Client: The target is RNA polymerase, sigma-24 subunit, ECF subfamily, from Cyclobacterium, possibly just one domain of it.

Target sequence: MKTKEFKERVISMSDRLYPMVSRMLGNAANAEDAIQEIMIKLWERRRQIKNHPNLPAFIFLTARNYCLDVIKKKKPPEDQYDAKTQLLASEPEHDSYEWQELKRNIAEVLEGLPEQQKEVMIMRDLDGMEFIEIAELTKLRVDHIRVLLSRARQQVAKELQKTYSYGKGDI

Starting minibinder: MLIKLAKKLLKQIKKLMKADPLSPEIFADMFSLVLGLARVVRSPSHSPETRKKVKKIKEDVAEIFAKAEKKKKKKKKKKKKKK

This is the structural model for those sequences.
């Protein structure tokens, strides 16, 4: 893969990677550095990945694995990071009370989902991955991913009704 | 681009809040839209003006949900007591 092709197919995905990398590392500055390192790793393998049948999925997988390695090396064993905090990480001092409460309510609903449903919904809705990319990362068929999302949406609707009232009447 | 997407998400949330009756699919759509907004907030922003506009949209969405939470609490209180 030549430099122009690499820029068009790989570097162009940097913006698509930011939501996932920022979420996993918890800091926008760390995300920018991590994406640069991820791009270096992909450049070193540019010949092997040129004909990959699902290049965007391979790029997401490479980025996720990089982030997991970073987390593993930095996270203290006794300090269990709160998944709610990681899912919706942002600058706390700039967040309004209403936004912080909304983030907490959303995180509680996500945390209550079965693991596969939570994983697929995070990949789709928080990280912005497409179904074929999710299928490659999870090794699930697209049909199964659609079922998991449908089930996740039903559970989300049930839990949100406990906290929020919309329109006329109950559901 | 980020502002445009964030404004579209806000518009869709407002539209869904006016639907009556609300189905499970509508609640799931609203949740997915809020997650989409959270994704937009975490995207890199190069302009102070862009960051300010996205922050305002974020606050507007949070206020919408805060009002919906208040309304839900009022309904529970009314249902629980008769007077």
């Amino acid at each position: 893969m030549k430099t122009k092709e690499f820029k068009e197919r790989v570097i162009s995905m940097s913006d698509r990677l930011y939501p996932m990398v920022s979420r996993m590392l918890g800091n926008a500055a760390n995300a920018e550095d991590a994406i640069q390192e991820i791009m270096i790793k992909l450049w070193e393998r540019r010949r092997q990945i040129k004909n990959h049948p699902n290049l965007p999925a391979f790029i997401f997988l490479t980025a996720r694995n990089y982030c997991l390695d970073v987390i593993k090396k930095k996270k203290p064993p006794e300090d269990q990071y709160d998944a709610k905090t990681q899912l919706l990480a942002s600058e706390p001092e700039h967040d309004s009370y209403e936004w912080q409460e909304l983030k907490r309510n959303i995180a509680e609903v996500l945390e209550g989902l079965p693991e596969q449903q939570k994983e697929v919904m995070i990949m789709r809705d928080l990280d912005g991955m497409e179904f074929i990319e999710i299928a490659e990362l999870t090794k699930l068929r697209v049909d199964h991913i659609r079922v998991l999302l449908s089930r996740a949406r039903q559970q989300v609707a049930k839990e949100l009704q406990k906290t929020y009232s919309y329109g006329k009447g109950d559901i | 681009m980020l502002i445009k997407l964030a404004k579209k998400l806000l518009k869709q949330i407002k539209k869904l809040m006016k639907a009556d009756p609300l189905s499970p699919e509508i609640f799931a759509d609203m949740f997915s839209l809020v997650l989409g907004l959270a994704r937009v907030v975490r995207s890199p922003s190069h302009s102070p003006e862009t960051r300010k506009k996205v922050k305002k949209i974020k606050e507007d969405v949070a206020e919408i949900f805060a009002k919906a939470e208040k309304k839900k609490k009022k309904k529970k209180k009314k249902k629980k007591k008769k007077k």

Consultant: However plausible they look, all the structures and binding effects here are computed, not measured.

Client: Does the F31W+A62N variant lose affinity for the target?

Consultant: Yes, it is predicted to, so the starting design remains the incumbent. The binder's Phe31, on helix 2, lies against the target's hydrophobic Ile106, Leu110, Met121, Val156 and Leu160, while Ala62, on helix 3, meets the target's Glu98 and Trp99. The variant has no reliable bound structure. Tryptophan may be too bulky, or asparagine too polar, but this round cannot separate them.

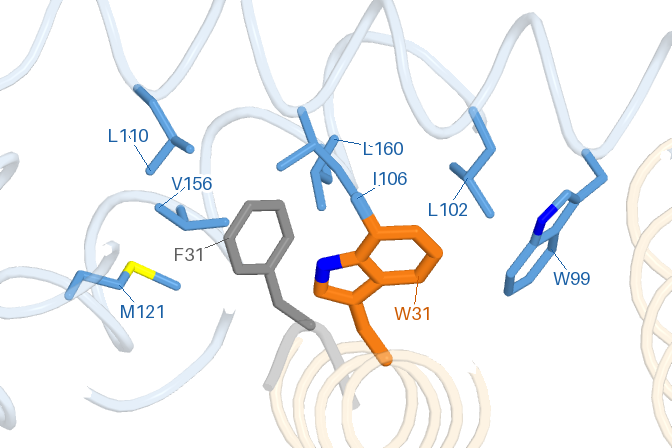
F31W, with the old side chain in gray, the new one in orange and target residues, including Ile106, Met121 and Leu160, in blue. In every panel, a dashed line is a polar contact in that particular model; the description keeps to bonds found in a majority of the models.

Client: Would A38I hurt how this binder sticks to the target?

Consultant: No, it is predicted to help a great deal, and this becomes the incumbent. Ala38, on binder helix 2, only grazes the target's Leu126, whereas isoleucine reaches the target's Trp99. The larger hydrophobic side chain probably fills space that alanine leaves empty. The binder's Val61 also picks up Trp99, although its Phe31 gives up some packing.

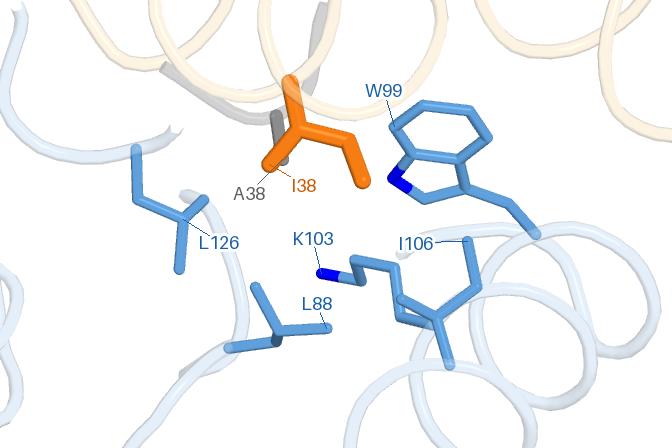
A38I with the target's Leu88, Trp99, Lys103 and Leu126.

Client: In the next round, is R42N enhancing, neutral or detrimental for affinity?

Consultant: Strongly detrimental in the prediction, so we keep the incumbent. Arg42, on binder helix 2, touches the target's Ser22 and hydrogen-bonds to the backbone of its Leu87. Asparagine settles against the target's Pro19 and Ser22, with a backbone hydrogen bond to the latter, but the Leu87 link disappears and the binder shifts. Arginine's reach seems to matter.

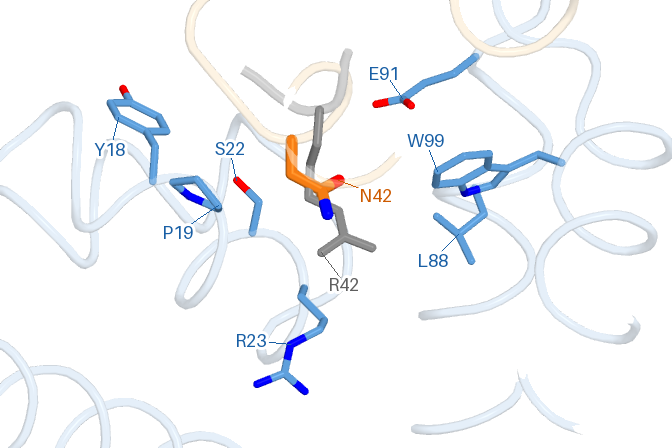
R42N with the target's Pro19, Ser22 and Arg23.

Client: Does A28E make this a better or a worse binder?

Consultant: Neither; predicted binding stays comparable, and the mutation is not kept. Ala28, on binder helix 2, rests against the target's Arg153. Glutamate might seem a natural partner for that arginine, but it lies against the target's Gln154 and Ala157 instead, forming no salt bridge.

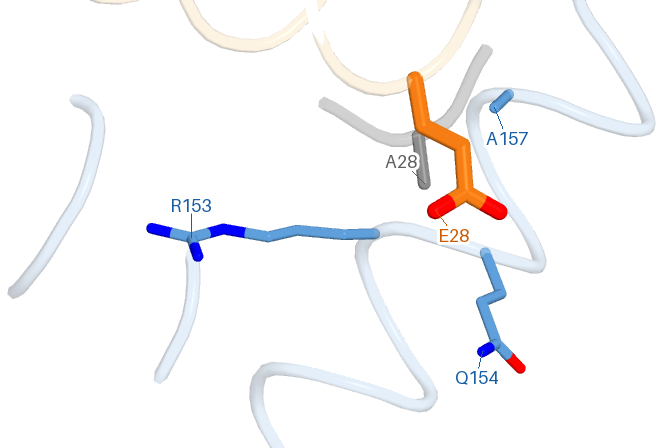
A28E with the target's Arg153, Gln154 and Ala157.

Client: Does the K76M variant lose affinity?

Consultant: No, predicted affinity is preserved, and the incumbent stays. Lys76, on binder helix 3, hydrogen-bonds to the backbone of the target's Lys162, while methionine finds no lasting partner. That bond appears dispensable, perhaps because water competes well for such polar groups.

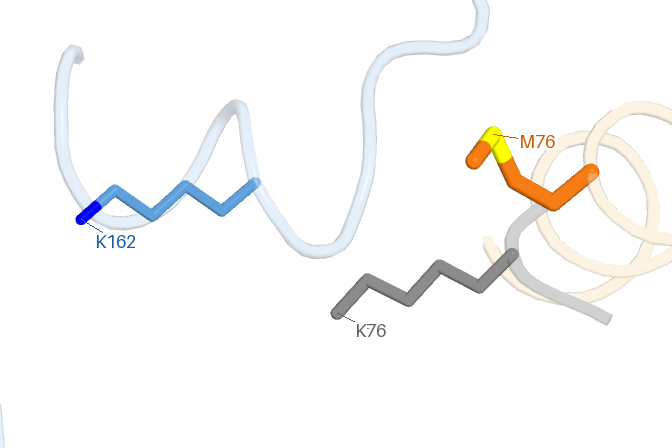
K76M with the target's Lys162.

Client: Would F27I+A68Y hurt binding?

Consultant: Yes, it is predicted to hurt badly, and both are dropped. Phe27, on binder helix 2, lies against the target's Ala157, Gln161 and Tyr166. Ala68, on helix 3, sits close to the target's Tyr164 and Tyr166, with a backbone hydrogen bond to its Ser165. The variant cannot be placed on the target with confidence. Losing one ring may leave a gap and adding the other may crowd the site, but neither is tested alone.

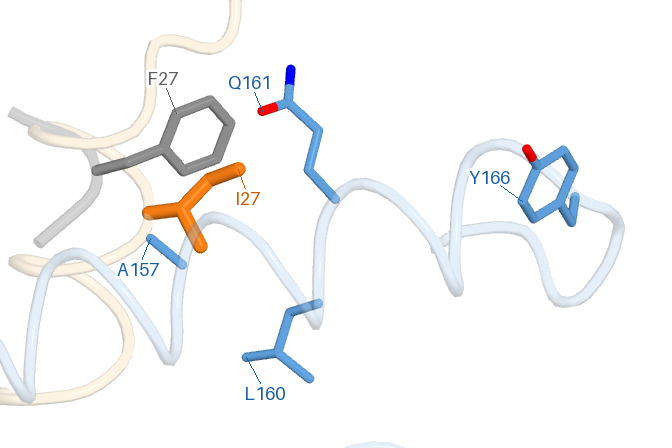
F27I with the target's Ala157, Leu160, Gln161 and Tyr166.

Client: How would you classify F31I+K72L?

Consultant: Enhancing, by the prediction, and the pair joins A38I in the incumbent. The binder's Phe31 touches the target's Ile106, Leu160 and Tyr164; isoleucine keeps Ile106 and Leu160 and trades Tyr164 for Val156 and Ala157. On binder helix 3, Lys72 runs along the target's Lys162 to Ser165 and hydrogen-bonds to its Gln161 backbone, whereas leucine simply packs against Gln161 and Tyr164.

The binder shifts, bringing its Phe27 onto the target's Tyr164, and its Val34 and Leu37 onto Trp99. A better hydrophobic fit is plausible, though neither mutation can take the credit alone.

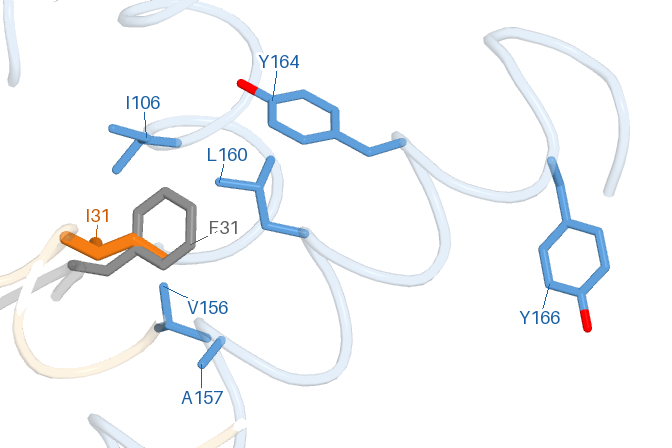
F31I with the target's Ile106, Val156, Ala157 and Leu160.

Client: Is the binder better or worse with F27L?

Consultant: Much worse in the prediction, so Phe27 stays. Its ring spans the target's Ala157, Leu160, Gln161 and Tyr164, and leucine holds only Ala157 and Gln161. The binder moves, and its Ile38 comes off the target's Trp99. Hydrophobicity alone seems insufficient here: the broad aromatic face probably helps seat helix 2.

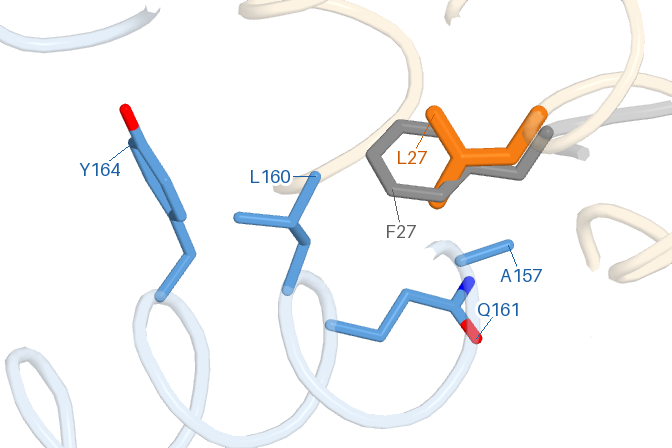
F27L with the target's Ala157, Leu160, Gln161 and Tyr164.

Client: Does A28Q cost any affinity?

Consultant: Yes, a loss is predicted, and Ala28 stays. Glutamine keeps alanine's contact with the target's Arg153 and adds Gln154 and Ala157, but the binder's Ile31 loses the target's Ile106, Val156 and Ala157. Similarly sized glutamate was tolerated on the earlier incumbent, so bulk alone is a doubtful explanation.

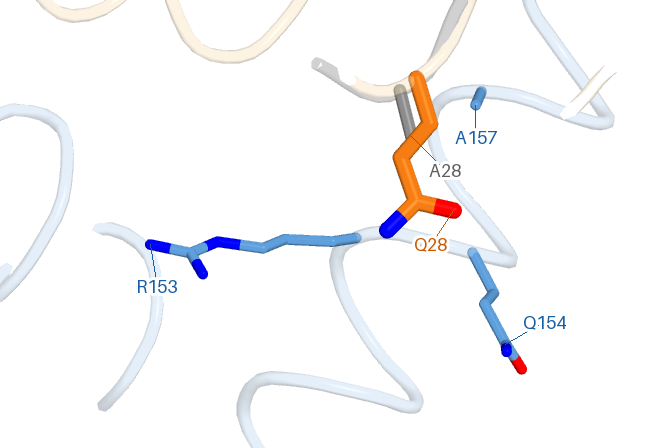
A28Q with the target's Arg153, Gln154 and Ala157.

Client: Would R42I weaken the binder's hold?

Consultant: Yes, it is expected to, and the incumbent stands. The binder's Arg42 now lies near the like charge of the target's Arg23, while still bonding to the Leu87 backbone. Isoleucine removes that possible repulsion, but touches only the target's Pro19, and the binder shifts. As with asparagine, losing the long hydrogen-bond donor seems to be the greater cost.

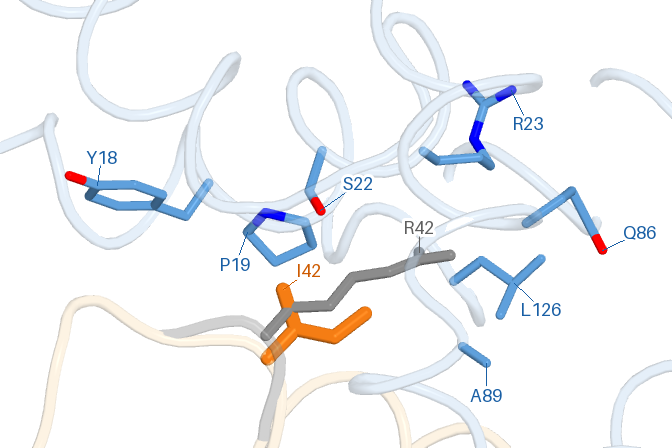
R42I with the target's Pro19, Arg23 and Leu126.

Client: Is F65Y enhancing, neutral or detrimental?

Consultant: Detrimental, as modelled, so it is discarded. Phe65, on binder helix 3, packs against the target's Leu102 and Tyr164. Tyrosine keeps Leu102 but exchanges Tyr164 for Asn105 and Ile106, and the binder's Phe27 loses the target's Ala157, Gln161 and Tyr164. Accommodating the hydroxyl may disturb this cluster of rings.

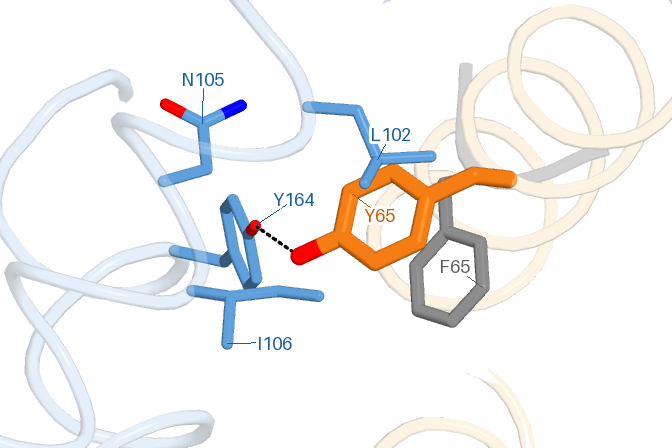
F65Y with the target's Leu102, Asn105, Ile106 and Tyr164.

Client: Does E69P give a better or a worse binder?

Consultant: Neither; it is predicted to be comparable and is not carried forward. Glu69, on binder helix 3, touches the target's Tyr164, and proline does too, so the acid seems unnecessary. Proline often disrupts helices, yet no clear penalty appears. The binder's Ile31 loses the same contacts as with A28Q, a warning against reading an outcome from those alone.

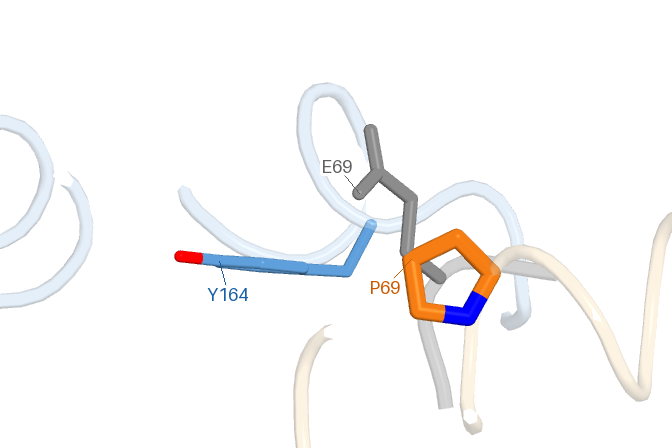
E69P with the target's Tyr164.

Client: Does the L35S variant lose affinity?

Consultant: Yes, the predicted loss is large, and Leu35 stays. From binder helix 2 it packs against the target's Leu110, Asp125 and Leu126. With serine, no convincing complex emerges. A small polar side chain presumably leaves this largely hydrophobic patch unfilled.

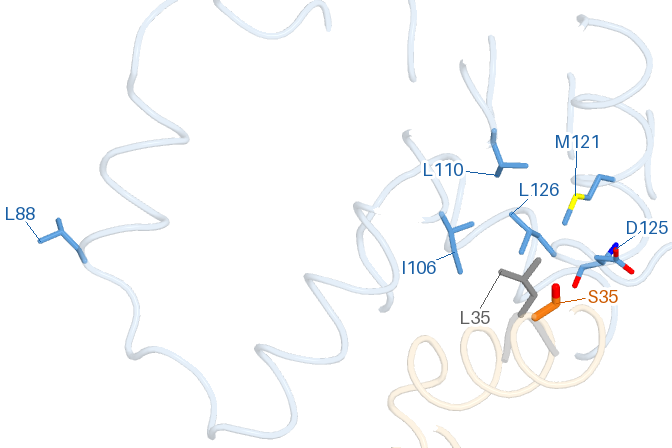
L35S with the target's Leu110, Asp125 and Leu126.

Client: Would P44E hurt binding?

Consultant: No, it is actually predicted to help, and it enters the incumbent. Pro44, in the loop after binder helix 2, rests on the target's Tyr18, which glutamate hardly brushes. No new interaction appears, so the contacts don't explain the gain. A change in loop flexibility or overall charge is only a guess.

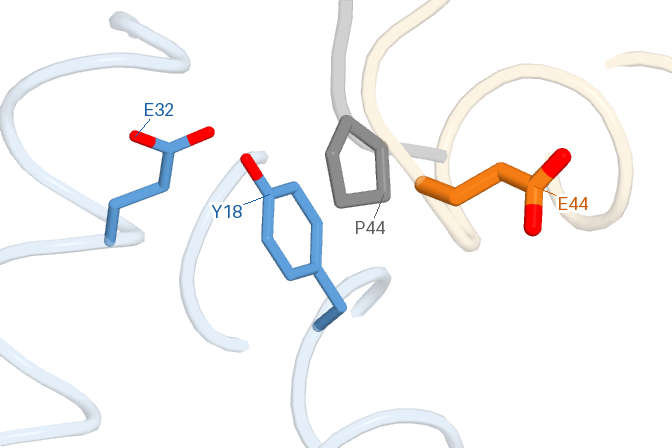
P44E with the target's Tyr18 and Glu32.

Client: Where does E69R fall: enhancing, neutral or detrimental?

Consultant: Detrimental in the prediction, so Glu69 remains. Arginine keeps the contact with the target's Tyr164, adds Thr163 and forms a salt bridge with its Glu101. Meanwhile, the binder's Leu72 leaves the target's Gln161, and Ile31 loses Val156 and Ala157. Similar Ile31 losses were tolerated with proline, so the cause is unclear, but a new salt bridge is no guarantee of improvement.

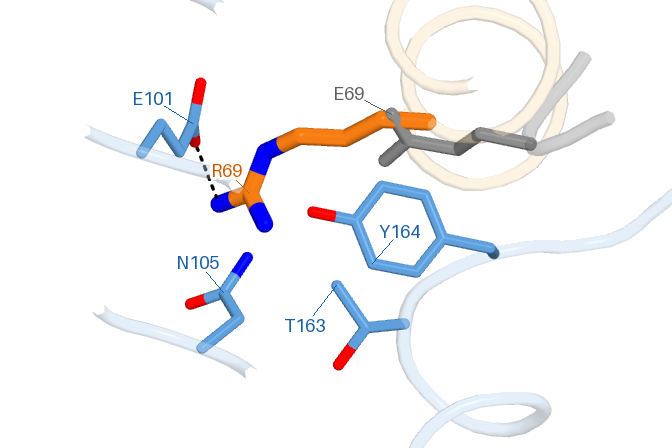
E69R with the target's Glu101, Thr163 and Tyr164.

Client: Is the binder better or worse for I31E?

Consultant: Far worse, as computed, and we keep Ile31. It nestles among the target's Ile106, Val156, Ala157 and Leu160, whereas the glutamate variant has no dependable binding position. Burying a charge among these nonpolar side chains would probably cost too much lost hydration.

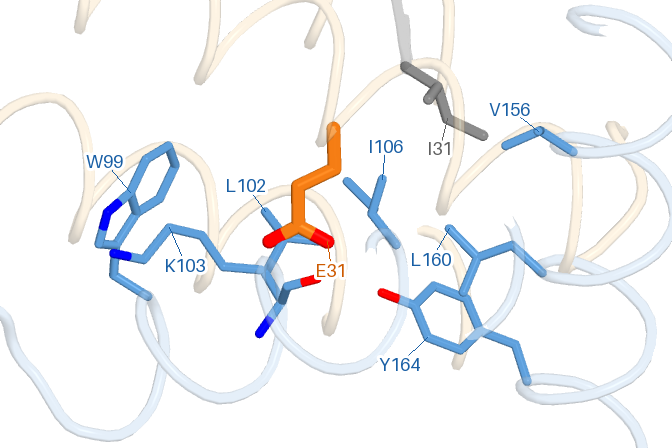
I31E, laid onto the earlier design's pose, with the target's Ile106, Val156 and Leu160.

Client: Does R42N lose affinity on the present incumbent?

Consultant: Yes, a loss is predicted, and the mutation is rejected. The binder's Arg42 touches the target's Pro19 and Arg23 and hydrogen-bonds to the backbones of its Leu87 and Ala89. Asparagine only skims the target's Tyr18, Pro19 and Ser22, and the binder's Leu35 loses the target's Leu88. Again, the shorter side chain seems unable to secure that stretch of the target.

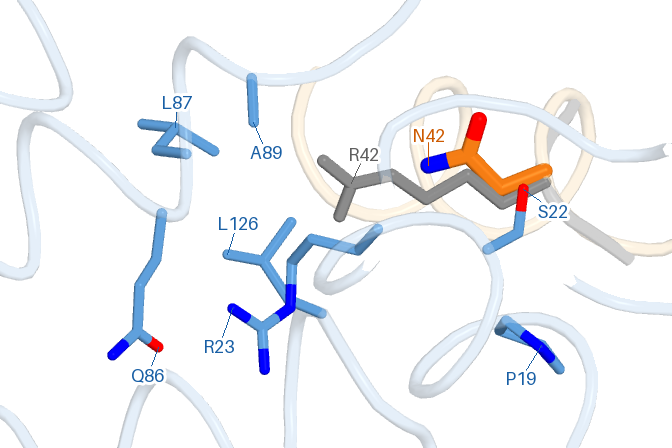
R42N with the target's Pro19, Arg23, Leu87 and Ala89.

Client: Which design is best overall?

Consultant: The one carrying F31I+A38I+P44E+K72L. It is predicted to bind far better than the starting design, with a confidently modelled interface.

Final sequence: MLIKLAKKLLKQIKKLMKADPLSPEIFADMISLVLGLIRVVRSESHSPETRKKVKKIKEDVAEIFAKAEKKLKKKKKKKKKKK

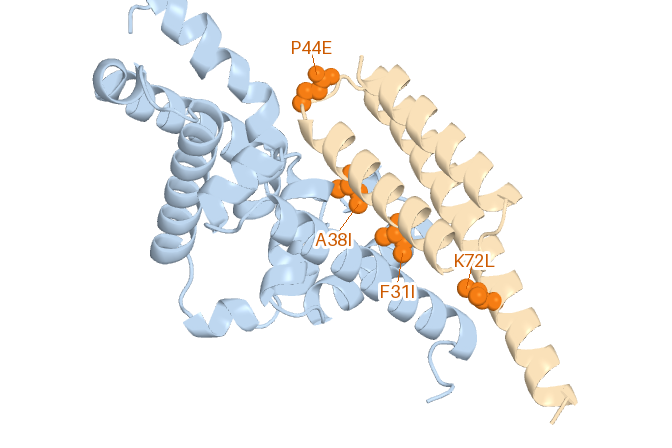
The final complex, with the target in pale blue, the binder in pale orange and the side chains that differ from the start as orange spheres.

Client: What does this target want from a binder?

Consultant: The predictions favor a well-fitted hydrophobic face on binder helix 2. That means phenylalanine at 27 against the target's Leu160 and Tyr164, a nonpolar residue such as isoleucine at 31 between Ile106 and Leu160, leucine at 35 against Leu110 and Leu126, and isoleucine at 38 against Trp99. On helix 3 they favor phenylalanine at 65, beside the target's Leu102 and Tyr164. Leucine at 72 also meets Tyr164, though its benefit is seen only together with Ile31.

Among the binder's polar residues, they favor arginine at 42, reaching the target's Leu87 and Ala89 backbones, and glutamate at 44, for unclear reasons. Positions 28, 69 and 76 tolerate some changes, but none tried there improves predicted binding.

They argue against a charge at binder position 31, a small polar residue at 35, leucine in place of the ring at 27, a hydroxyl on the ring at 65 and a shorter side chain at 42. Glutamine at 28 and arginine at 69 are also disfavored, despite the contacts they add.